Researcher: A lysine on a helix, close to two acidic residues on a strand, marks this site on the B5 domain of the phenylalanine--tRNA ligase beta subunit from Methanocella arvoryzae.

The target is: FNVRNIDIEVDYVNRVLGLELTAPDIKALLERMGFKVAETGSDYLIVEVPPYRADILHKRDVVDDVGRAFGYNNITP

The starting binder, a nanobody, is: QLQLQESGPGLVKPSETLSLTCTVSGGSISRGGDDWGWIRQPPGKGLEWIGHIFYSGRARYNPSLENRVTISVDTSKNQFSLKLSSVTAADTAVYYCARDPDDFYEGVYVDYRGQGTLVTVSS

Structure prediction before any mutation:
């Protein structure tokens, strides 16, 4: 049973969510949602996804959780 | 709209280097945050993630292949490439280039992929 790492750039997160978050901002939001951030660069993060998160199938699913942590009703039109 | 097209030799001799190019049209390889990568499907098996590269040149590879694989980007041609060295018959597969491929415990997810190209490793 292997822990999966997902490689996500800050530009991807911001493009998907329509936001201007920094890598530290994104790390804090992911940690609130139960992810471990194995590595943080200025423009990327390596995110460790626990195997019990069967709903995380793609880096976009990780970014959706960033959006949820940012705001519960923050739905981008 | 976005289209990815694999190209390269369909037959490679054992011990040689498999070399493929992906041409991207209907979108820019330079769009920040996208990763561009390669997946493959050996005959009768599931999809296998090979690796990906970002516009910046930062790349990551499947640990089982990382000693033999290089992915490169050529932004002037809107292309990225795969080189897999020291091939054997086990490397025979349909190879796909893809945008935002991810390696999952139970398989491979892709956002967009090409039609695939069969590469056979044979004497």
């Amino acid at each position: 049973f292997n822990v999966r790492n997902i490689d996500i750039e800050v530009d991807y997160v911001n493009r998907v969510l329509g936001l201007e978050l920094t890598a530290p901002d994104i790390k804090a939001l992911l940690e609130r949602m139960g992810f471990k951030v194995a590595e943080t660069g200025s423009d990327y993060l390596i995110v460790e996804v626990p195997p019990y998160r069967a709903d995380i199938l793609h880096k976009r699913d990780v970014v959706d959780d960033v959006g949820r942590a940012f705001g519960y009703n923050n739905i981008t039109p | 709209q976005l289209q990815l097209q694999e190209s390269g030799p369909g037959l490679v001799k054992p011990s040689e280097t498999l070399s493929l190019t992906c041409t991207v049209s209907g979108g820019s390889i330079s769009r920040g945050g996208d990763d561009w990568g390669w997946i493959r499907q050996p005959p009768g098996k599931g999809l296998e993630w090979i690796g990906h590269i970002f516009y910046s040149g930062r790349a990551r590879y499947n640990p089982s292949l990382e000693n033999r694989v290089t992915i490169s980007v050529d932004t002037s041609k809107n292309q990225f490439s795969l080189k897999l060295s020291s091939v054997t018959a086990a490397d025979t597969a349909v190879y796909y280039c893809a945008r935002d491929p991810d390696d999952f415990y139970e398989g491979v997810y892709v956002d967009y992929r090409g039609q695939g190209t069969l590469v056979t490793v044979s004497s």

Numbering is sequential, with no antibody scheme. How do the two meet?

Modeller: The structures are computed, so every binding effect is a prediction too. That target lysine, Lys59, pairs with the binder's Asp35 and Asp100. The binder's CDR1 loop also reaches target Arg15, CDR2 covers the acidic Asp7 and Glu9, and CDR3 lies against Leu57 and His58.

Researcher: In CDR1, Gly33's backbone hydrogen-bonds to target Glu9 and Lys59, and Asp34 pairs with target Arg15. Would Gly33 to Asp with Asp34 to Gly disrupt binding?

Modeller: Yes, predicted binding weakens, and no reliable pose emerges. Moving the acid probably sacrifices the Arg15 salt bridge and puts negative charge beside Glu9.

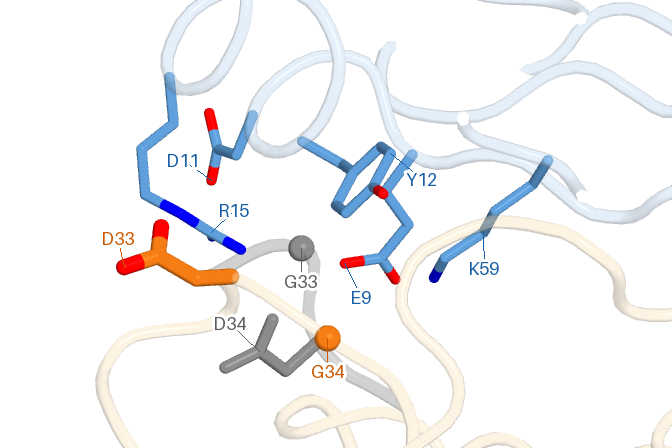
Gly33 to Asp and Asp34 to Gly on the earlier pose, with old side chains gray, new ones orange, and target residues including Glu9, Arg15 and Lys59 blue. These views use one predicted model apiece and draw its polar contacts as dashes; the description keeps to bonds found in a majority of the models.

Researcher: Val110 in CDR3 has no steady target contact. Would a Val110 to Glu variant outcompete the starting design?

Modeller: Yes, it is predicted to, so Glu110 is carried forward. It makes no lasting contact either, leaving the gain unexplained.

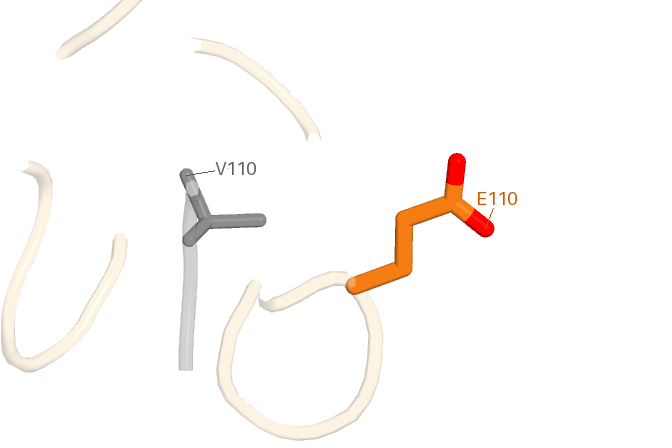
Val110 to Glu, with no target residue near enough to draw.

Researcher: Binder Arg60 pairs with target Asp7 and touches Ile46, while binder Asp100 pairs with Lys59 and touches His58. Does Arg60 to Ile with Asp100 to Ser make a better or worse binder?

Modeller: A far worse one in the predictions, with no dependable pose. Removing salt bridges from both loops is the likely cause, though their shares can't be separated.

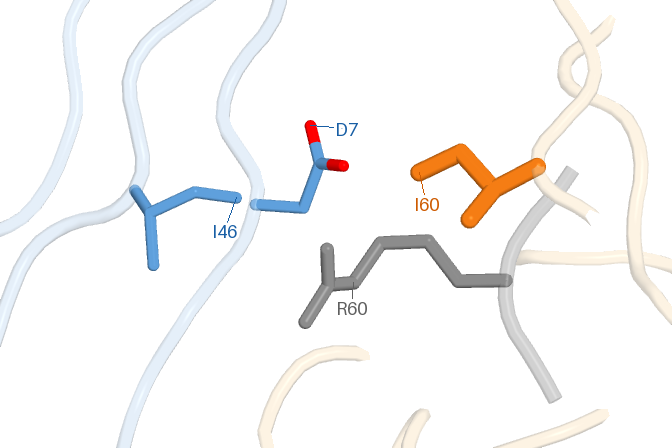
Arg60 to Ile, with target Asp7 and Ile46.

Researcher: Tyr105 in CDR3 rests against target Leu57. Would Tyr105 to Arg hurt binding?

Modeller: Yes, it's predicted to hurt. The placement becomes uncertain, but a charged side chain plausibly suits leucine less than a ring does.

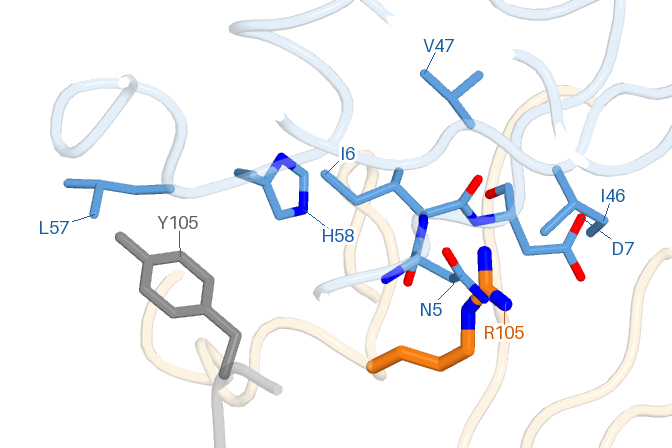
Tyr105 to Arg on the earlier pose, with target Ile6, Leu57 and His58.

Researcher: Binder Arg31 lies against the like-charged target Arg15, and binder Asp102 only grazes Ile6 and Leu57 through Lys59. Would Arg31 to Ser with Asp102 to Gly disrupt binding?

Modeller: Yes, modelled binding is weaker. The pose shifts, with Ser31 just brushing Arg15 and Gly102 bonding backbone to backbone with target Asp7. Binder Tyr55 and Phe104 gain contacts, but CDR1 loses its bonds to Arg15 and Glu9, and its Asp35 ends up near the like-charged Asp7. Those costs seem to outweigh any relief from repulsion between the arginines.

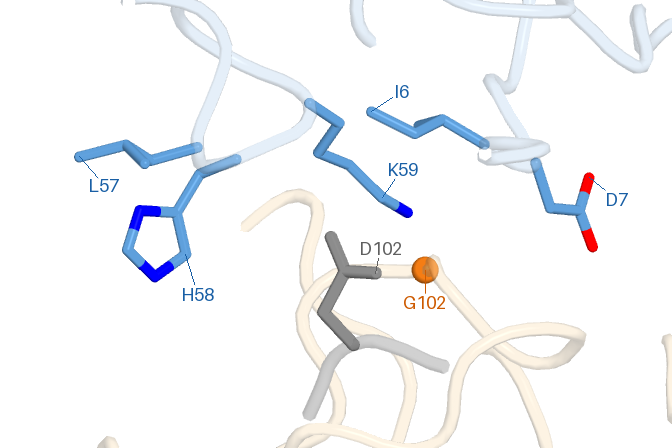
Asp102 to Gly, with target Ile6, Asp7 and Lys59.

Researcher: Binder Asp100 still pairs with Lys59, and binder Asp103 skims target Asn5. Would Asp100 to Asn with Asp103 to Pro outcompete the best design so far?

Modeller: Yes, by a large predicted margin, and both are kept. Asn100 lies against Lys59 and hydrogen-bonds to it, while its backbone bonds to His58. Pro103 lightly touches Leu57. A neutral amide may be cheaper to bury than an acid, and proline may steady the loop, but neither mutation is tested alone.

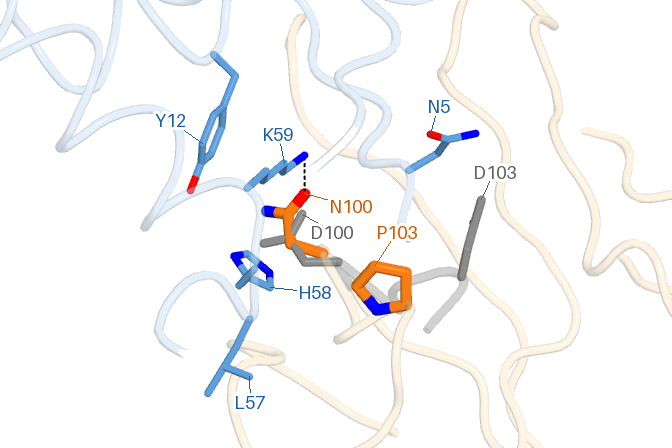
Asp100 to Asn and Asp103 to Pro, with target Asn5, Leu57, His58 and Lys59.

Researcher: Given those bonds to His58 and Lys59, does Asn100 to Met improve or worsen the binder?

Modeller: It greatly worsens predicted binding, leaving no convincing pose. Methionine is longer and lacks the amide, which suggests this spot needs a compact polar partner for the lysine.

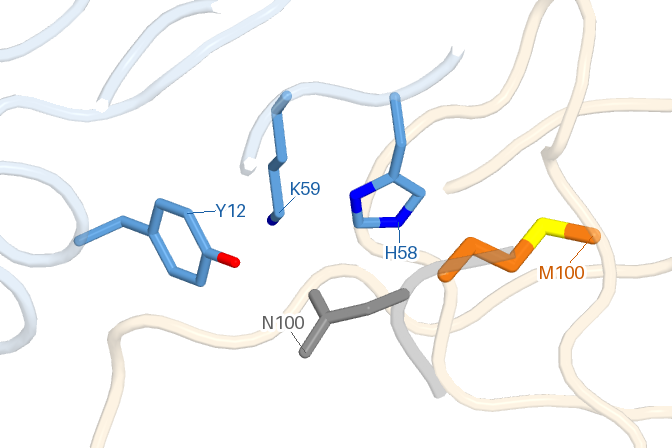
Asn100 to Met on the earlier pose, with target Tyr12, His58 and Lys59.

Researcher: Binder Phe54 covers target Asp7 and Glu9, and binder Tyr109 contacts the target's Leu57, His58 and Arg60. Would Phe54 to His with Tyr109 to Phe hurt?

Modeller: Yes, it's expected to hurt badly, and the binder has no trustworthy placement. The smaller, more polar ring at 54 or the missing hydroxyl at 109 could be responsible.

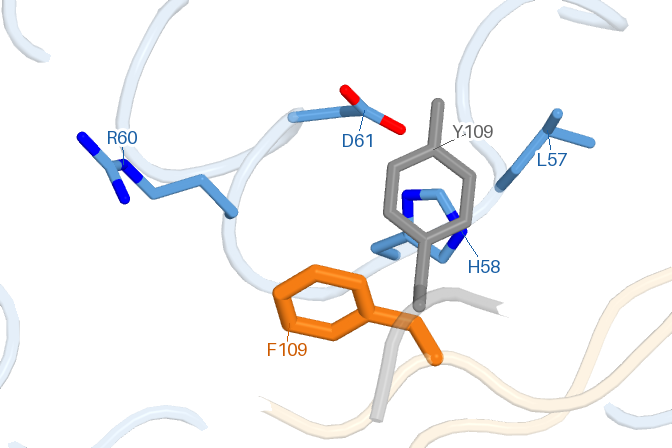
Tyr109 to Phe, with target Leu57, His58, Arg60 and Asp61.

Researcher: In CDR2, His52 hydrogen-bonds to target Asp7, while Arg58 bridges Asp7 and Glu9 and leans on target Tyr44. Would His52 to Ala with Arg58 to Trp disrupt binding?

Modeller: Yes, severely, according to the prediction, which offers no settled pose. Both mutations remove partners of the acidic strand, and that probably explains it.

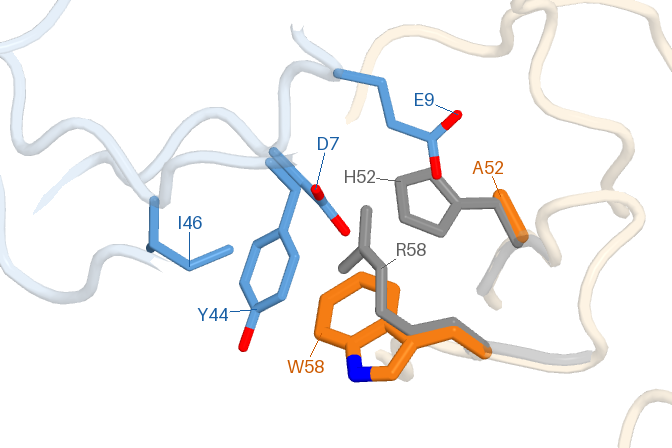
His52 to Ala and Arg58 to Trp on the earlier pose, with target Asp7, Glu9 and Tyr44.

Researcher: Would Arg58 to Tyr alone, replacing that partner of Asp7 and Glu9, outcompete the best design so far?

Modeller: No, it is predicted to lose heavily, again without a clear pose. A ring might lie against Tyr44, but it cannot form salt bridges, so the positive charge appears important.

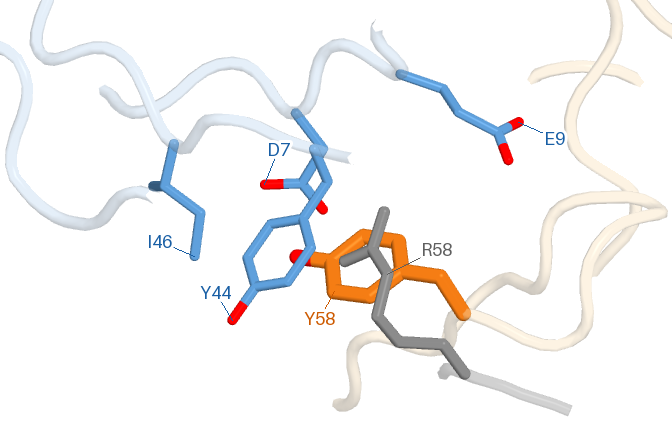
Arg58 to Tyr, with target Asp7, Glu9 and Tyr44.

Researcher: Binder Phe54 sits over the same acids. Is Phe54 to Tyr better or worse?

Modeller: Worse, as modelled, although the ring keeps its contacts and adds a hydrogen bond to Asp7. That bond may not repay the cost of stripping water from the hydroxyl.

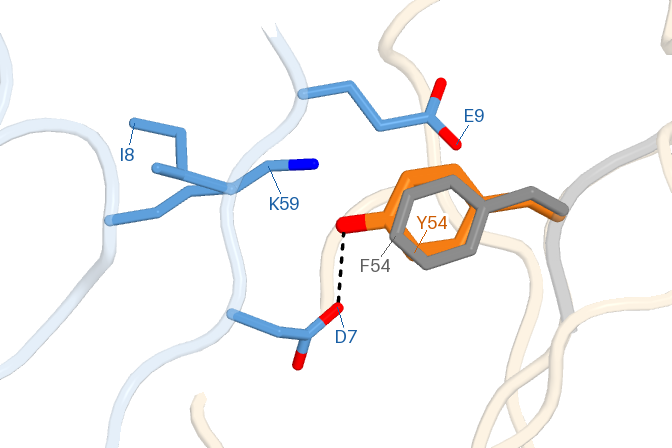
Phe54 to Tyr, with target Asp7, Glu9 and Lys59.

Researcher: In CDR3, Pro101 grazes target His58, and Asp102 grazes Leu57 and His58. Would Pro101 to Val with Asp102 to Gln hurt?

Modeller: No, it's actually predicted to help, and both are carried forward. Val101 has no steady contact, but Gln102 nestles against target Ile6 and Asp7 and hydrogen-bonds to Asp7's backbone. Binder Phe104 reaches target Val49 and binder Tyr105 reaches Arg4, while binder His52 lets go of Asp7. A longer, neutral side chain probably approaches the acidic strand more easily, though Val101 may help by reshaping the loop.

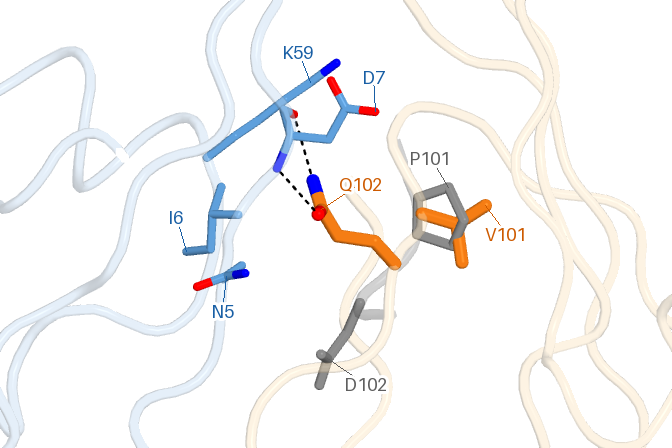
Pro101 to Val and Asp102 to Gln, with the old binder overlaid on the new pose beside target Ile6 and Asp7.

Researcher: With binder Tyr105 now against Arg4, would Tyr105 to Thr disrupt binding?

Modeller: No, predicted binding is about the same, so Tyr105 stays. Thr105 forms a backbone-to-backbone hydrogen bond with target Val3, perhaps offsetting the lost ring.

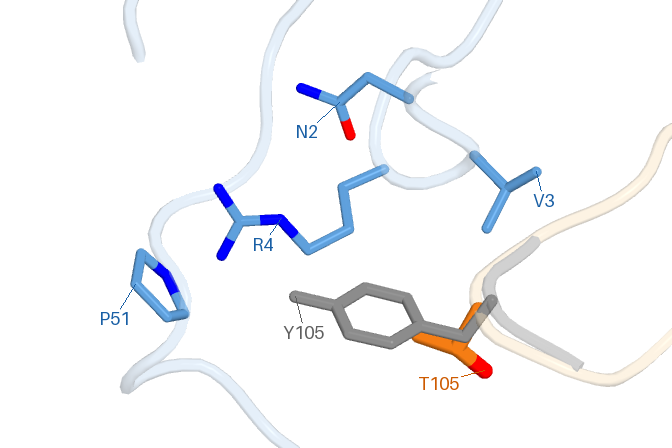
Tyr105 to Thr, with target Val3 and Arg4.

Researcher: Binder Asp35 pairs with Lys59, and binder Tyr109 rests on Leu57 and His58. Would Asp35 to Glu with Tyr109 to Trp outcompete the best design so far?

Modeller: No, it is expected to lose. Glu35 keeps the salt bridge and binder His52 regains its bond to Asp7, but Trp109 holds only Leu57. The lost His58 contact or a poorer fit of the longer acid may be the cost.

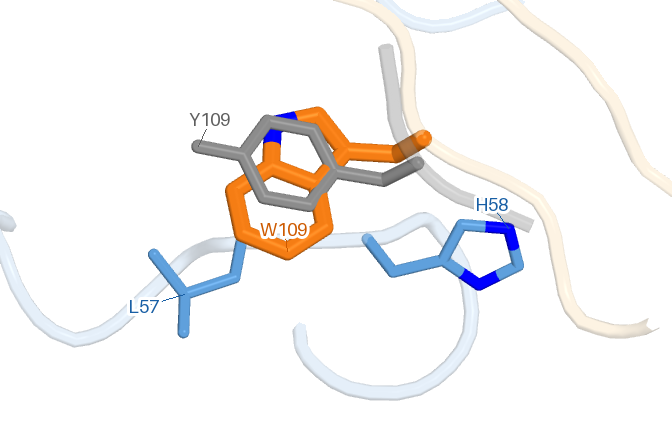
Tyr109 to Trp, with target Leu57 and His58.

Researcher: Returning to the ring over Asp7 and Glu9, does Phe54 to Lys give a better or worse binder?

Modeller: A worse one, by prediction. Lys54 forms salt bridges with both acids but sits near target Lys59. Repulsion there, along with losing the ring, probably outweighs the new pairings.

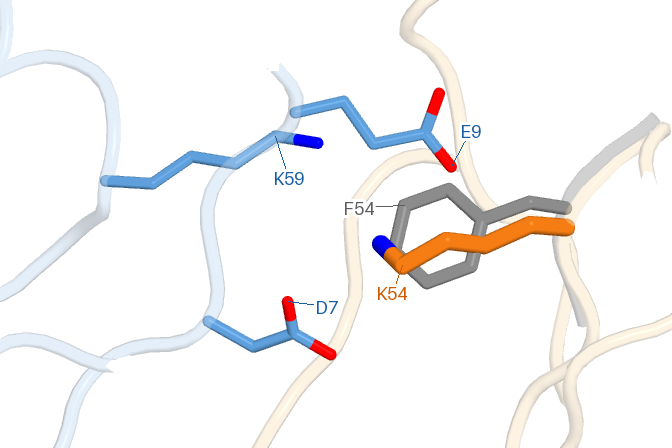
Phe54 to Lys, with target Asp7, Glu9 and Lys59.

Researcher: Binder Asn100 bonds to His58 and Lys59, and binder Gln102 to Asp7's backbone. Would Asn100 to Asp with Gln102 to Asp hurt?

Modeller: Yes, the predicted loss is large. Asp100 keeps the His58 bond and restores the Lys59 salt bridge, but Asp102 touches only Ile6, and binder Phe104 leaves Val49. Binder His52 returns to Asp7 without rescuing the variant. This stretch seems to prefer amides, perhaps because acids are costly to bury near Asp7.

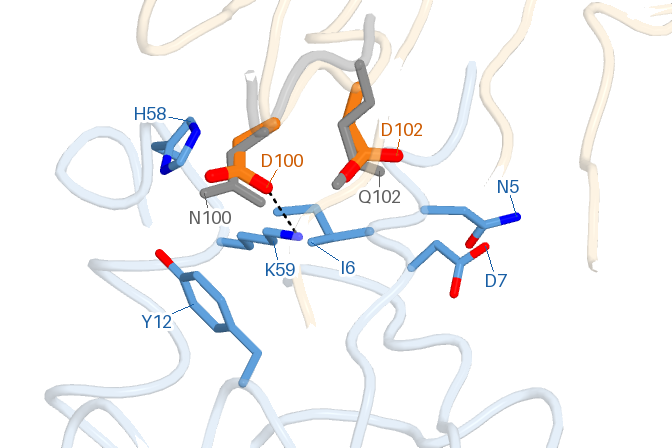
Asn100 to Asp and Gln102 to Asp, with target Ile6, Asp7, His58 and Lys59.

Researcher: Binder Asp35 pairs with Lys59, and binder Arg58 with Asp7 and Glu9. Would Asp35 to Glu with Arg58 to Ile disrupt binding?

Modeller: Yes, computed binding falls sharply, and no pose is credible. Losing the arginine is the likely cause, given the other variants at 58, though Glu35 may contribute.

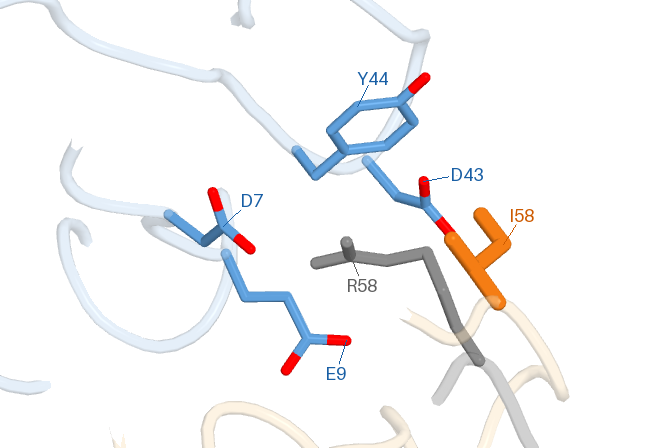
Arg58 to Ile, with target Asp7, Glu9 and Tyr44.

Researcher: Which design is best overall?

Modeller: The one combining Asp100 to Asn, Pro101 to Val, Asp102 to Gln, Asp103 to Pro and Val110 to Glu, all in CDR3. Its interface is modelled with confidence, and it is predicted to bind far better than the start.

Its sequence is: QLQLQESGPGLVKPSETLSLTCTVSGGSISRGGDDWGWIRQPPGKGLEWIGHIFYSGRARYNPSLENRVTISVDTSKNQFSLKLSSVTAADTAVYYCARNVQPFYEGVYEDYRGQGTLVTVSS

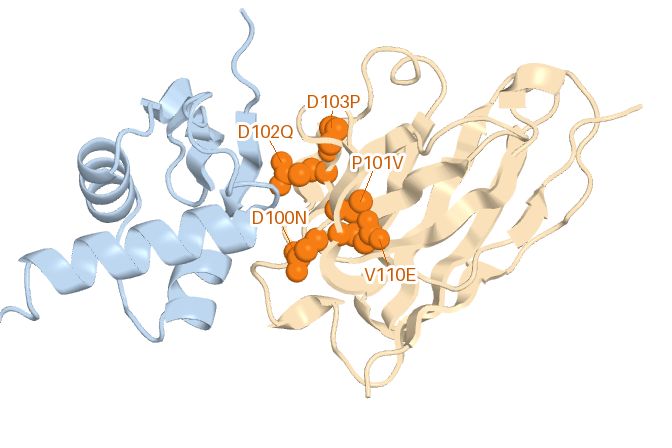
The whole final complex, with the target pale blue, the binder pale orange and side chains that differ from the start as orange spheres.

Researcher: What does this target want from a binder?

Modeller: The predictions favor binder Arg58 and Arg60 against the target's acidic strand, with Phe54 covering Asp7 and Glu9. The case for Arg58 is strongest, since every variant replacing it fares far worse. In CDR1, they favor keeping Gly33, with Asp34 facing target Arg15 and Asp35 facing Lys59.

In CDR3, they favor neutral amides, Asn100 at Lys59 and Gln102 along Ile6 and Asp7, accompanied by Val101 and Pro103. Glu110 helps for no visible reason. The rings of Phe104 and Tyr109 cover the surface around target Leu57, while position 105 accepts threonine as well as tyrosine.

The predictions argue against restoring the acids at 100 and 102 together, and against methionine at 100, arginine at 105, and tyrosine or lysine at 54. Opposite charges lie close together on this target, so weigh any added salt bridge or hydrogen bond against the neighboring charges and the packing it replaces.